# Reading a minibinder's interface with Protein C10

The starting design is a 70-residue minibinder that lays its first helix across a mostly helical surface of Protein C10 from Pancrustacea, supported by the following loop and a second helix. All structures and binding effects here come from computation rather than measurement.

Target sequence: MNDCVLRFDAEKAREACTEILAALSQPGNAERLARARELAGTDMVKVMREVFPIVTQIQLEVIQRFGFPGDGEGAAQFLQLVRSLEKEDGEVGRLSDQVRAHFLPPMTAPIHSIPASSTPQCNGASQP

Starting binder sequence: QSIEILLYELRFFADIFKRDGKYYIAPIKSEEEFEKFLEIIIRENGGNEKLREAARELLEIFRAALKELQ

Here is the predicted structure of the unmutated complex.
Amino acid sequence: MNDCVLRFDAEKAREACTEILAALSQPGNAERLARARELAGTDMVKVMREVFPIVTQIQLEVIQRFGFPGDGEGAAQFLQLVRSLEKEDGEVGRLSDQVRAHFLPPMTAPIHSIPASSTPQCNGASQP
Amino acid sequence: QSIEILLYELRFFADIFKRDGKYYIAPIKSEEEFEKFLEIIIRENGGNEKLREAARELLEIFRAALKELQ
Repeated sequence: MNDCVLRFDAEKAREACTEILAALSQPGNAERLARARELAGTDMVKVMREVFPIVTQIQLEVIQRFGFPGDGEGAAQFLQLVRSLEKEDGEVGRLSDQVRAHFLPPMTAPIHSIPASSTPQCNGASQP
Repeated sequence: QSIEILLYELRFFADIFKRDGKYYIAPIKSEEEFEKFLEIIIRENGGNEKLREAARELLEIFRAALKELQ
């Protein structure tokens, strides 16, 4: 068992998610993803065939530097730990939601990019 | 794709669909197409029992979310 996995805390989770987001934004990766998303459109079946493998591969490459296995078991371990840590650390939750959004097609209202208290109805009276 | 990655992806979908599925389901529109896709994945992986169980859970959550959209 890798010592990094045993000591994976919220700080490491924030760092890992940040590095995944940075890797996803690198020009070569971003171009691959853009092409895969264009091919898949909003068809969730095609997203799972075309987009998921690319994002998962990039994710696996990053988390290996944090001590996780570079396979599906490593991805599962990383997800379980991050999900546990986001209950303790709101920034882990915010960053991990951004990573999850890269797996999915565009949505009409990305809920996780909106603050928890962000229903704008409270401010409807401010319209001129 | 390895079976562990597929289980991870199915569980990942189940979690999102349970929370916010109506926003991700609208583009799909058809539970039959989604069910057919999951059956193909299971078949391509030798009828793996864990994949079948995860797919059934995902379909139940998907149907519930689709009902909210309607």

On the binder's helix 1, Y8 hydrogen-bonds to target Q59, F12 rests against target R100 and F103, and D15 forms a salt bridge with target R83. Binder F13, I28, F37 and I41 share a greasy patch made of target M44, V45, M48 and F52.

Each variant is built on, and compared with, the best design so far, called the reference. Residues belong to the binder unless marked as the target's.

## The hydrophobic patch and its surroundings

Q: F37, on helix 2, lies against target V45 and M48. Is the F37Y variant a poorer binder than the reference?

A: Yes, it is predicted to be poorer, and it has no reliable bound pose. The added hydroxyl may be unwelcome among nonpolar neighbours.

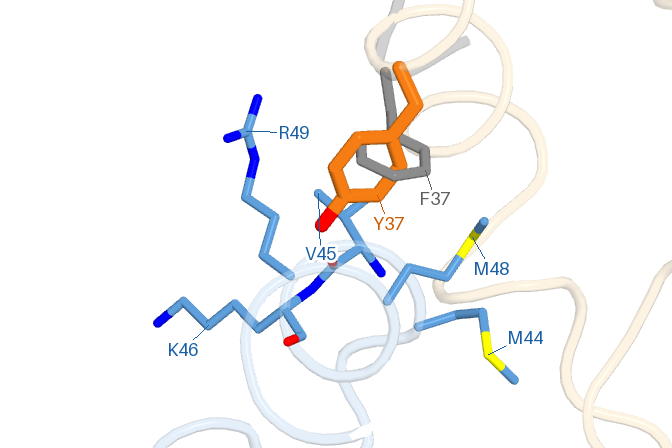
F37Y overlaid on the reference pose near target V45 and M48, with the old side chain gray, the new one orange and target residues blue. Each close-up shows one of several predicted models, with close polar atoms joined by dashes; the discussion ignores those that don't recur across predictions.

Q: E33, also on helix 2, has no lasting contact with the target. Could you tell me whether E33Q improves affinity?

A: No, predicted affinity drops. The binder's placement is uncertain without this charge, though the contacts do not explain why.

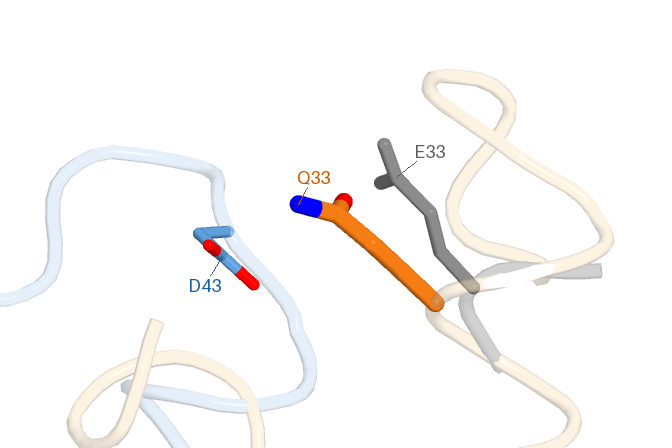
E33Q overlaid on the reference pose, with target D43.

Q: F12 touches target R100 and F103, and F37 touches target V45 and M48. Would F12K+F37Y bind more weakly than the reference, or more strongly?

A: More weakly, the prediction says, with no clear pose. Lysine replaces a packing ring with a charge, but F37Y is already unfavourable alone, so the share due to F12K is unknown.

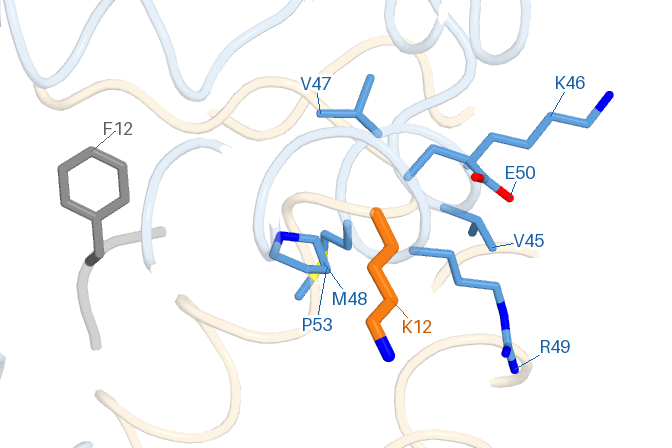
F12K overlaid on the reference pose, with target V45, M48, R49 and P53.

Q: Loop residue R19 sits near the like charge of target R100, while F37 covers target V45 and M48. Does R19G+F37L represent an improvement?

A: No, a predicted regression, without a dependable pose. A floppier loop or the loss of the ring could outweigh any relief from repulsion.

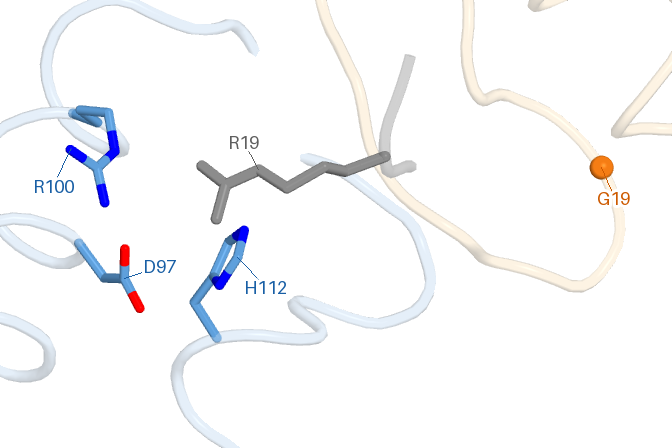
R19G overlaid on the reference pose, with target D97, R100 and H112.

Q: F13, on helix 1, nestles among target M44, M48 and F52. Should I expect F13W to boost binding?

A: No, expect a decline. No convincing complex emerges, perhaps because tryptophan's double ring is too bulky for this spot.

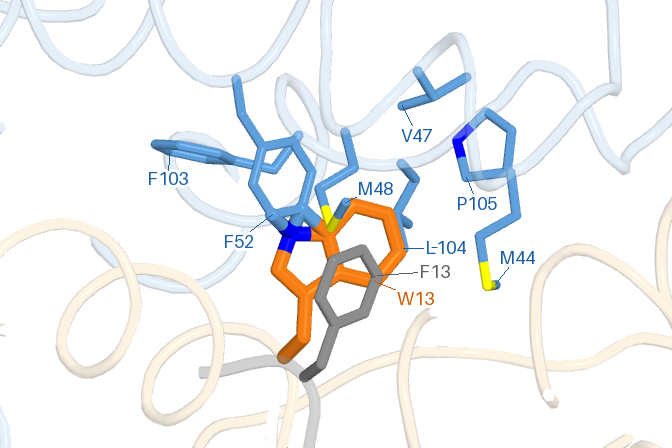
F13W with target M44, M48, F52 and F103.

Q: F12 meets target R100 and F103, and I41 on helix 2 meets target M48. Is F12W+I41Y a poorer binder than the reference?

A: Yes, poorer as modelled, and its position is unresolved. Both side chains grow, so either might crowd the interface.

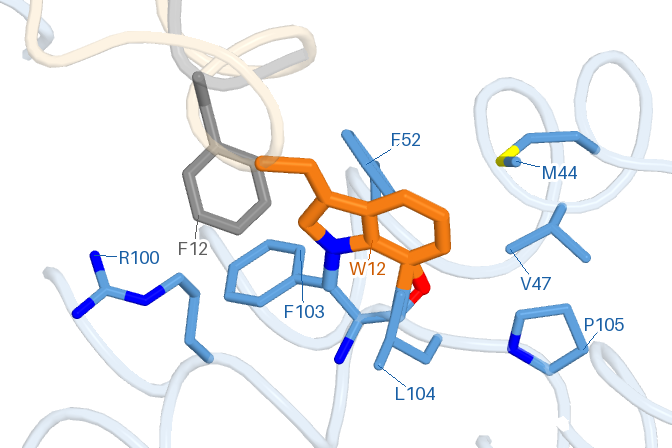
F12W with target F52, R100, F103 and L104.

Q: Can you tell me whether F12D, which removes the ring lying against target R100 and F103, improves affinity?

A: No, computed affinity drops, and no trustworthy pose remains. Aspartate could in principle pair with arginine, but this site probably needs a nonpolar surface against the target's ring and the arginine's carbon stem.

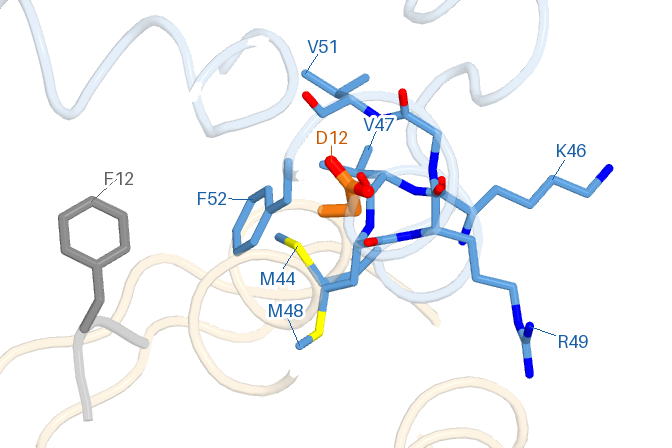
F12D overlaid on the reference pose, with target M44, M48, R49 and F52.

Q: F12 contacts target R100 and F103, and loop residue I28 contacts target M44. Would F12Y+I28S bind more weakly or more strongly?

A: More weakly, by prediction, with the docking left in doubt. Each mutation puts a hydroxyl at a nonpolar contact, and either could be responsible.

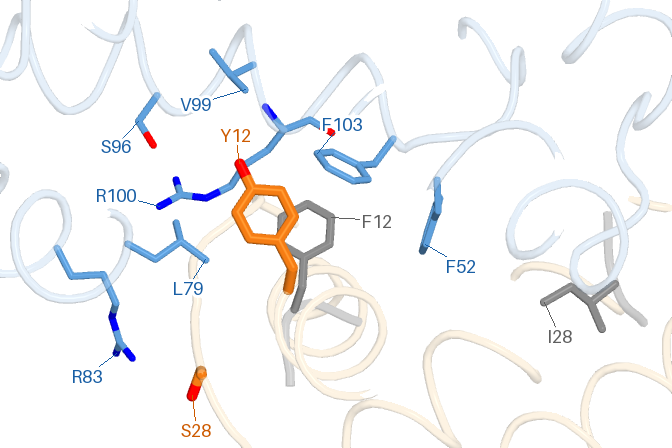
F12Y+I28S with target F52, L79, R100 and F103.

## The first turns of helix 1

Q: E4 sits against target G72. Does the charge reversal E4R represent an improvement in binding?

A: No, a computed regression. The target has acidic D71 and E73 on either side of that glycine, yet arginine yields no settled pose, and the cause is unclear.

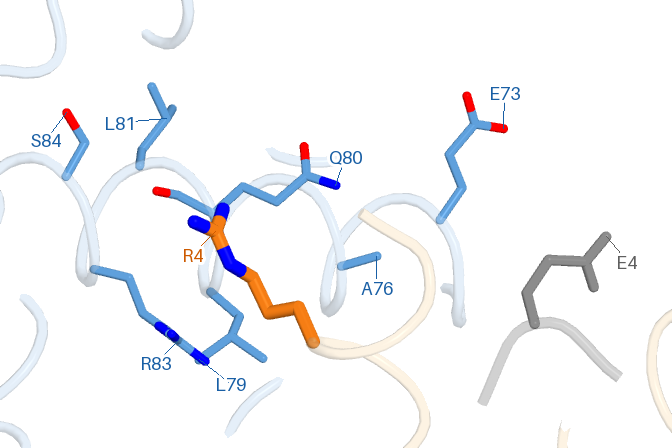
E4R overlaid on the reference pose, with target E73, A76, Q80 and R83.

Q: Should I expect E4Y, which puts a ring where glutamate meets target G72, to boost binding?

A: No, expect a decline. The binder cannot be placed with confidence, possibly because a bulky residue fits badly so near the target's backbone. The starting design is still the reference.

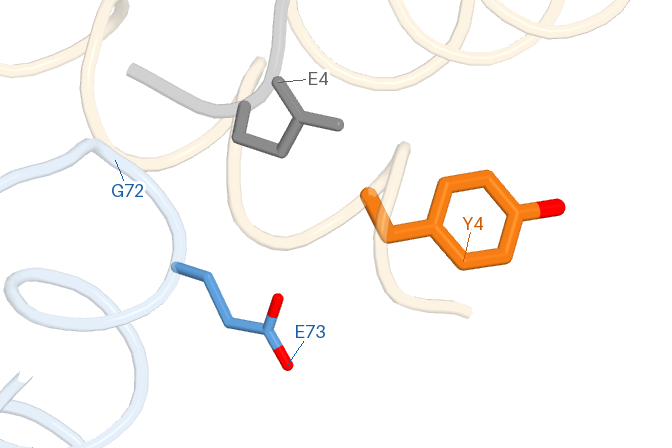
E4Y overlaid on the reference pose, with target G72 and E73.

Q: E9 presses against target F52. Is the E9A variant a poorer binder than the reference?

A: No, it is predicted to be a far better binder, and it becomes the reference. A9 keeps the contact with target F52, and the binder shifts so that Y8 and F12 reach that ring too. The likely lesson is that glutamate is costly to strip of water beside an aromatic surface, whereas alanine is nonpolar, suits a helix and leaves room for its neighbours.

The shift also takes R19 away from target R100 and brings E4 near the like charge of target D71. Y8 lets go of target L79, and I16 of target L104.

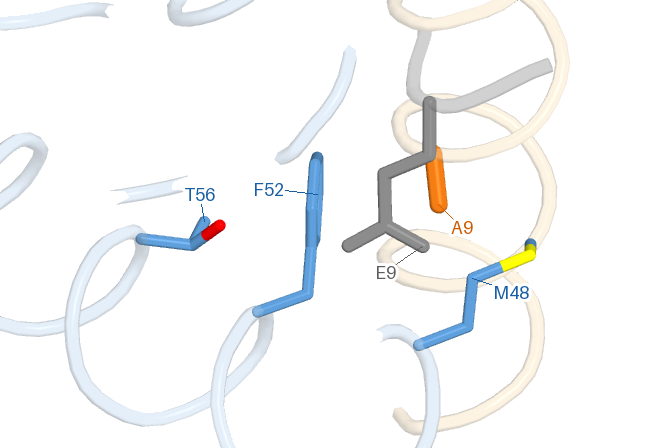
E9A with target M48, F52 and T56.

## Along helix 1 and into the loop

Q: In this pose, F13 touches target M44, M48, F52 and L104, and loop residue A26 touches target I111. Could you tell me whether F13L+A26P improves affinity?

A: Yes, predicted affinity improves, and both mutations join the reference. L13 keeps target M44, M48 and F52, while P26 lies against target P105 and M107. Y8 trades target F52 for target L79 and F103, and I16 regains target L104, although I25 loses a backbone hydrogen bond to target H112.

Leucine may fit the patch more comfortably, and proline may stiffen the loop in a useful shape. Neither is tested alone, so neither can claim the gain.

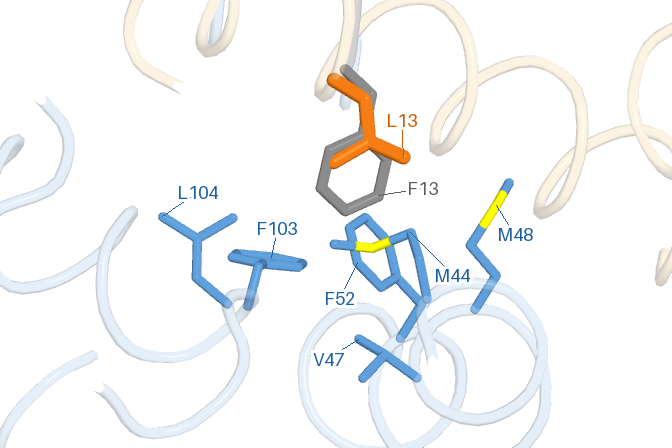
F13L with target M44, M48, F52 and L104.

Q: E4 now lies near negatively charged target D71. Would E4S bind more weakly than the reference, or more strongly?

A: Probably neither; the two are predicted to be roughly equal, so E4 stays. Serine hydrogen-bonds to the backbone of target G72, while a backbone hydrogen bond between D15 and target R83 disappears. The changes may simply cancel.

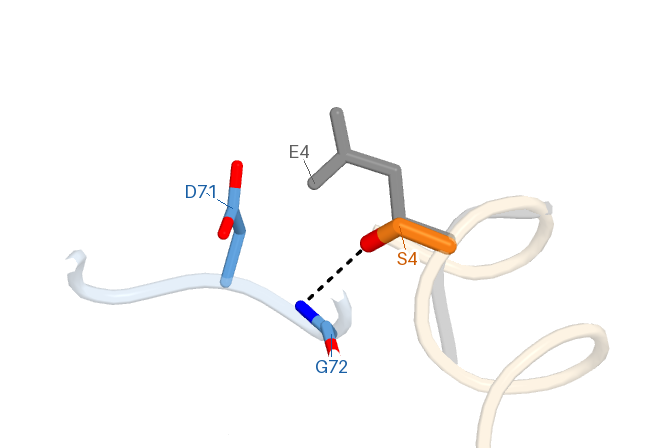
E4S with target D71 and G72.

Q: L6, on helix 1, only grazes target M48. Does L6M represent an improvement?

A: No, a modelled regression, and L6 is kept. Methionine makes the same glancing contact. Elsewhere, Y24 picks up target L104 and M107, but P26 loses target P105, and D15 loses both its contact with target L79 and its backbone hydrogen bond with target R83. The cost seems to be indirect.

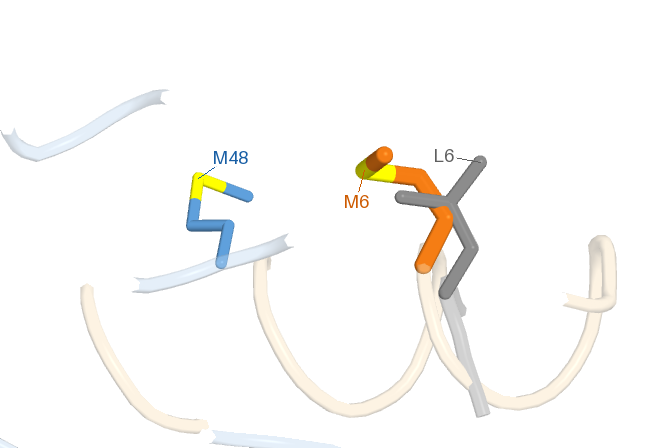
L6M with target M48.

Q: I16, late in helix 1, leans on target R100 and L104. Should I expect I16A to boost binding?

A: Yes, a boost is predicted, and this variant becomes the reference. A16 retains only target R100, and R19 now lies against that arginine as well. Trimming a branched side chain may let the helix end settle more snugly, and alanine's preference for helices could help.

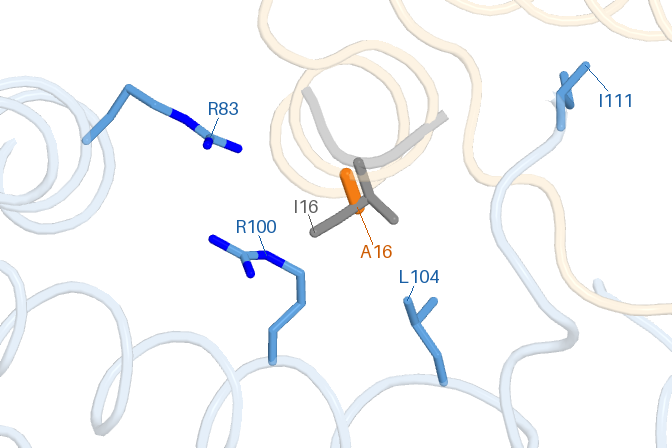
I16A with target R83, R100, L104 and I111.

Q: Loop residue Y23 just brushes target I111. Is Y23L a poorer binder than the reference?

A: Yes, far poorer by prediction, so Y23 stays. Leucine finds no consistent contact, and the binder shifts. L13 loses target F52 and A16 loses target R100. L6 gains target M48, while R19 leaves target R83 and forms salt bridges with target E86 and D97, apparently without making up the loss.

Tyrosine's faint contact cannot explain so large an effect. It may instead support the loop shape that positions helix 1.

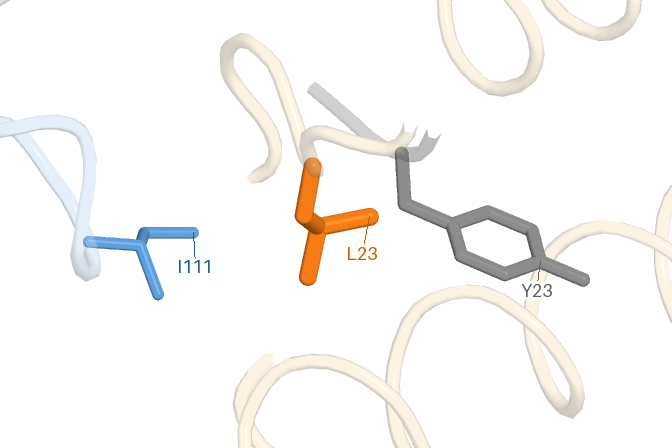
Y23L with target I111, the reference binder overlaid on the variant's pose.

Q: E4 still sits near the like charge of target D71. With I16A in place, can you tell me whether E4S improves affinity?

A: No, predicted affinity is about steady, and the reference stands. Serine again hydrogen-bonds to the backbone of target G72, which Y8 now touches too. Such a bond at the interface's edge may do little more than replace one with water.

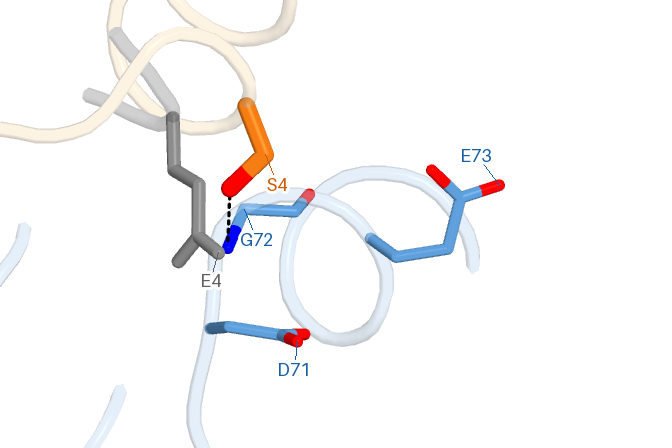
E4S with target D71, G72 and E73.

## The whole interface

The best design is E9A+F13L+I16A+A26P. It is predicted to bind far better than the start, with a confidently modelled interface.

Final binder sequence: QSIEILLYALRFLADAFKRDGKYYIPPIKSEEEFEKFLEIIIRENGGNEKLREAARELLEIFRAALKELQ

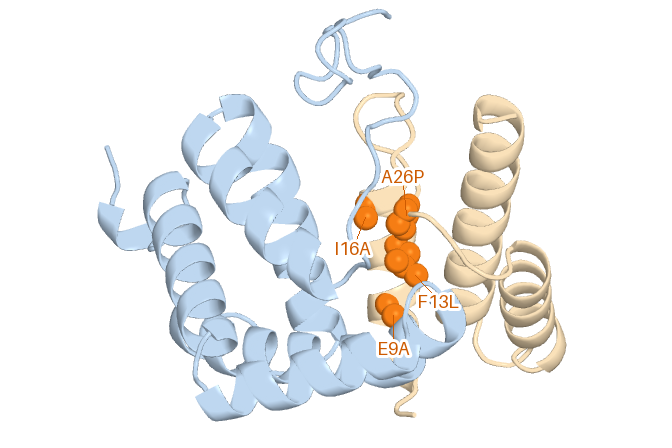
The final complex, with the target pale blue, the binder pale orange and the side chains that differ from the start as orange spheres.

The predictions favor a helix that mixes aromatic anchors with small neighbours. Y8 hydrogen-bonds to target Q59 while touching target T56, A75, A76, L79 and F103, and F12 spans target F52, L79, R100 and F103. Every variant replacing F12 fares worse, although only aspartate is tried alone. Beside these anchors, alanine is favored at position 9, facing target F52, and at position 16, facing target R100. D15 supplies the salt bridge to target R83.

Over target M44, V45 and M48, the favored cover is nonpolar, supplied by L10, L13, I28, F34 and F37. In the loop, the best design keeps Y23, sets P26 against target P105 and M107, and joins the backbones of K29 and target T42 by hydrogen bonding. L13 and P26 are supported only as a pair.

The predictions argue against glutamate facing target F52, tryptophan at position 13, tyrosine at 37, and arginine or tyrosine at 4, where serine does about as well as glutamate. They also discourage treating L6, Y23 or E33 as free to change just because they make little contact. Above all, they favor a close nonpolar fit around target F52, even with some like charges left at the rim.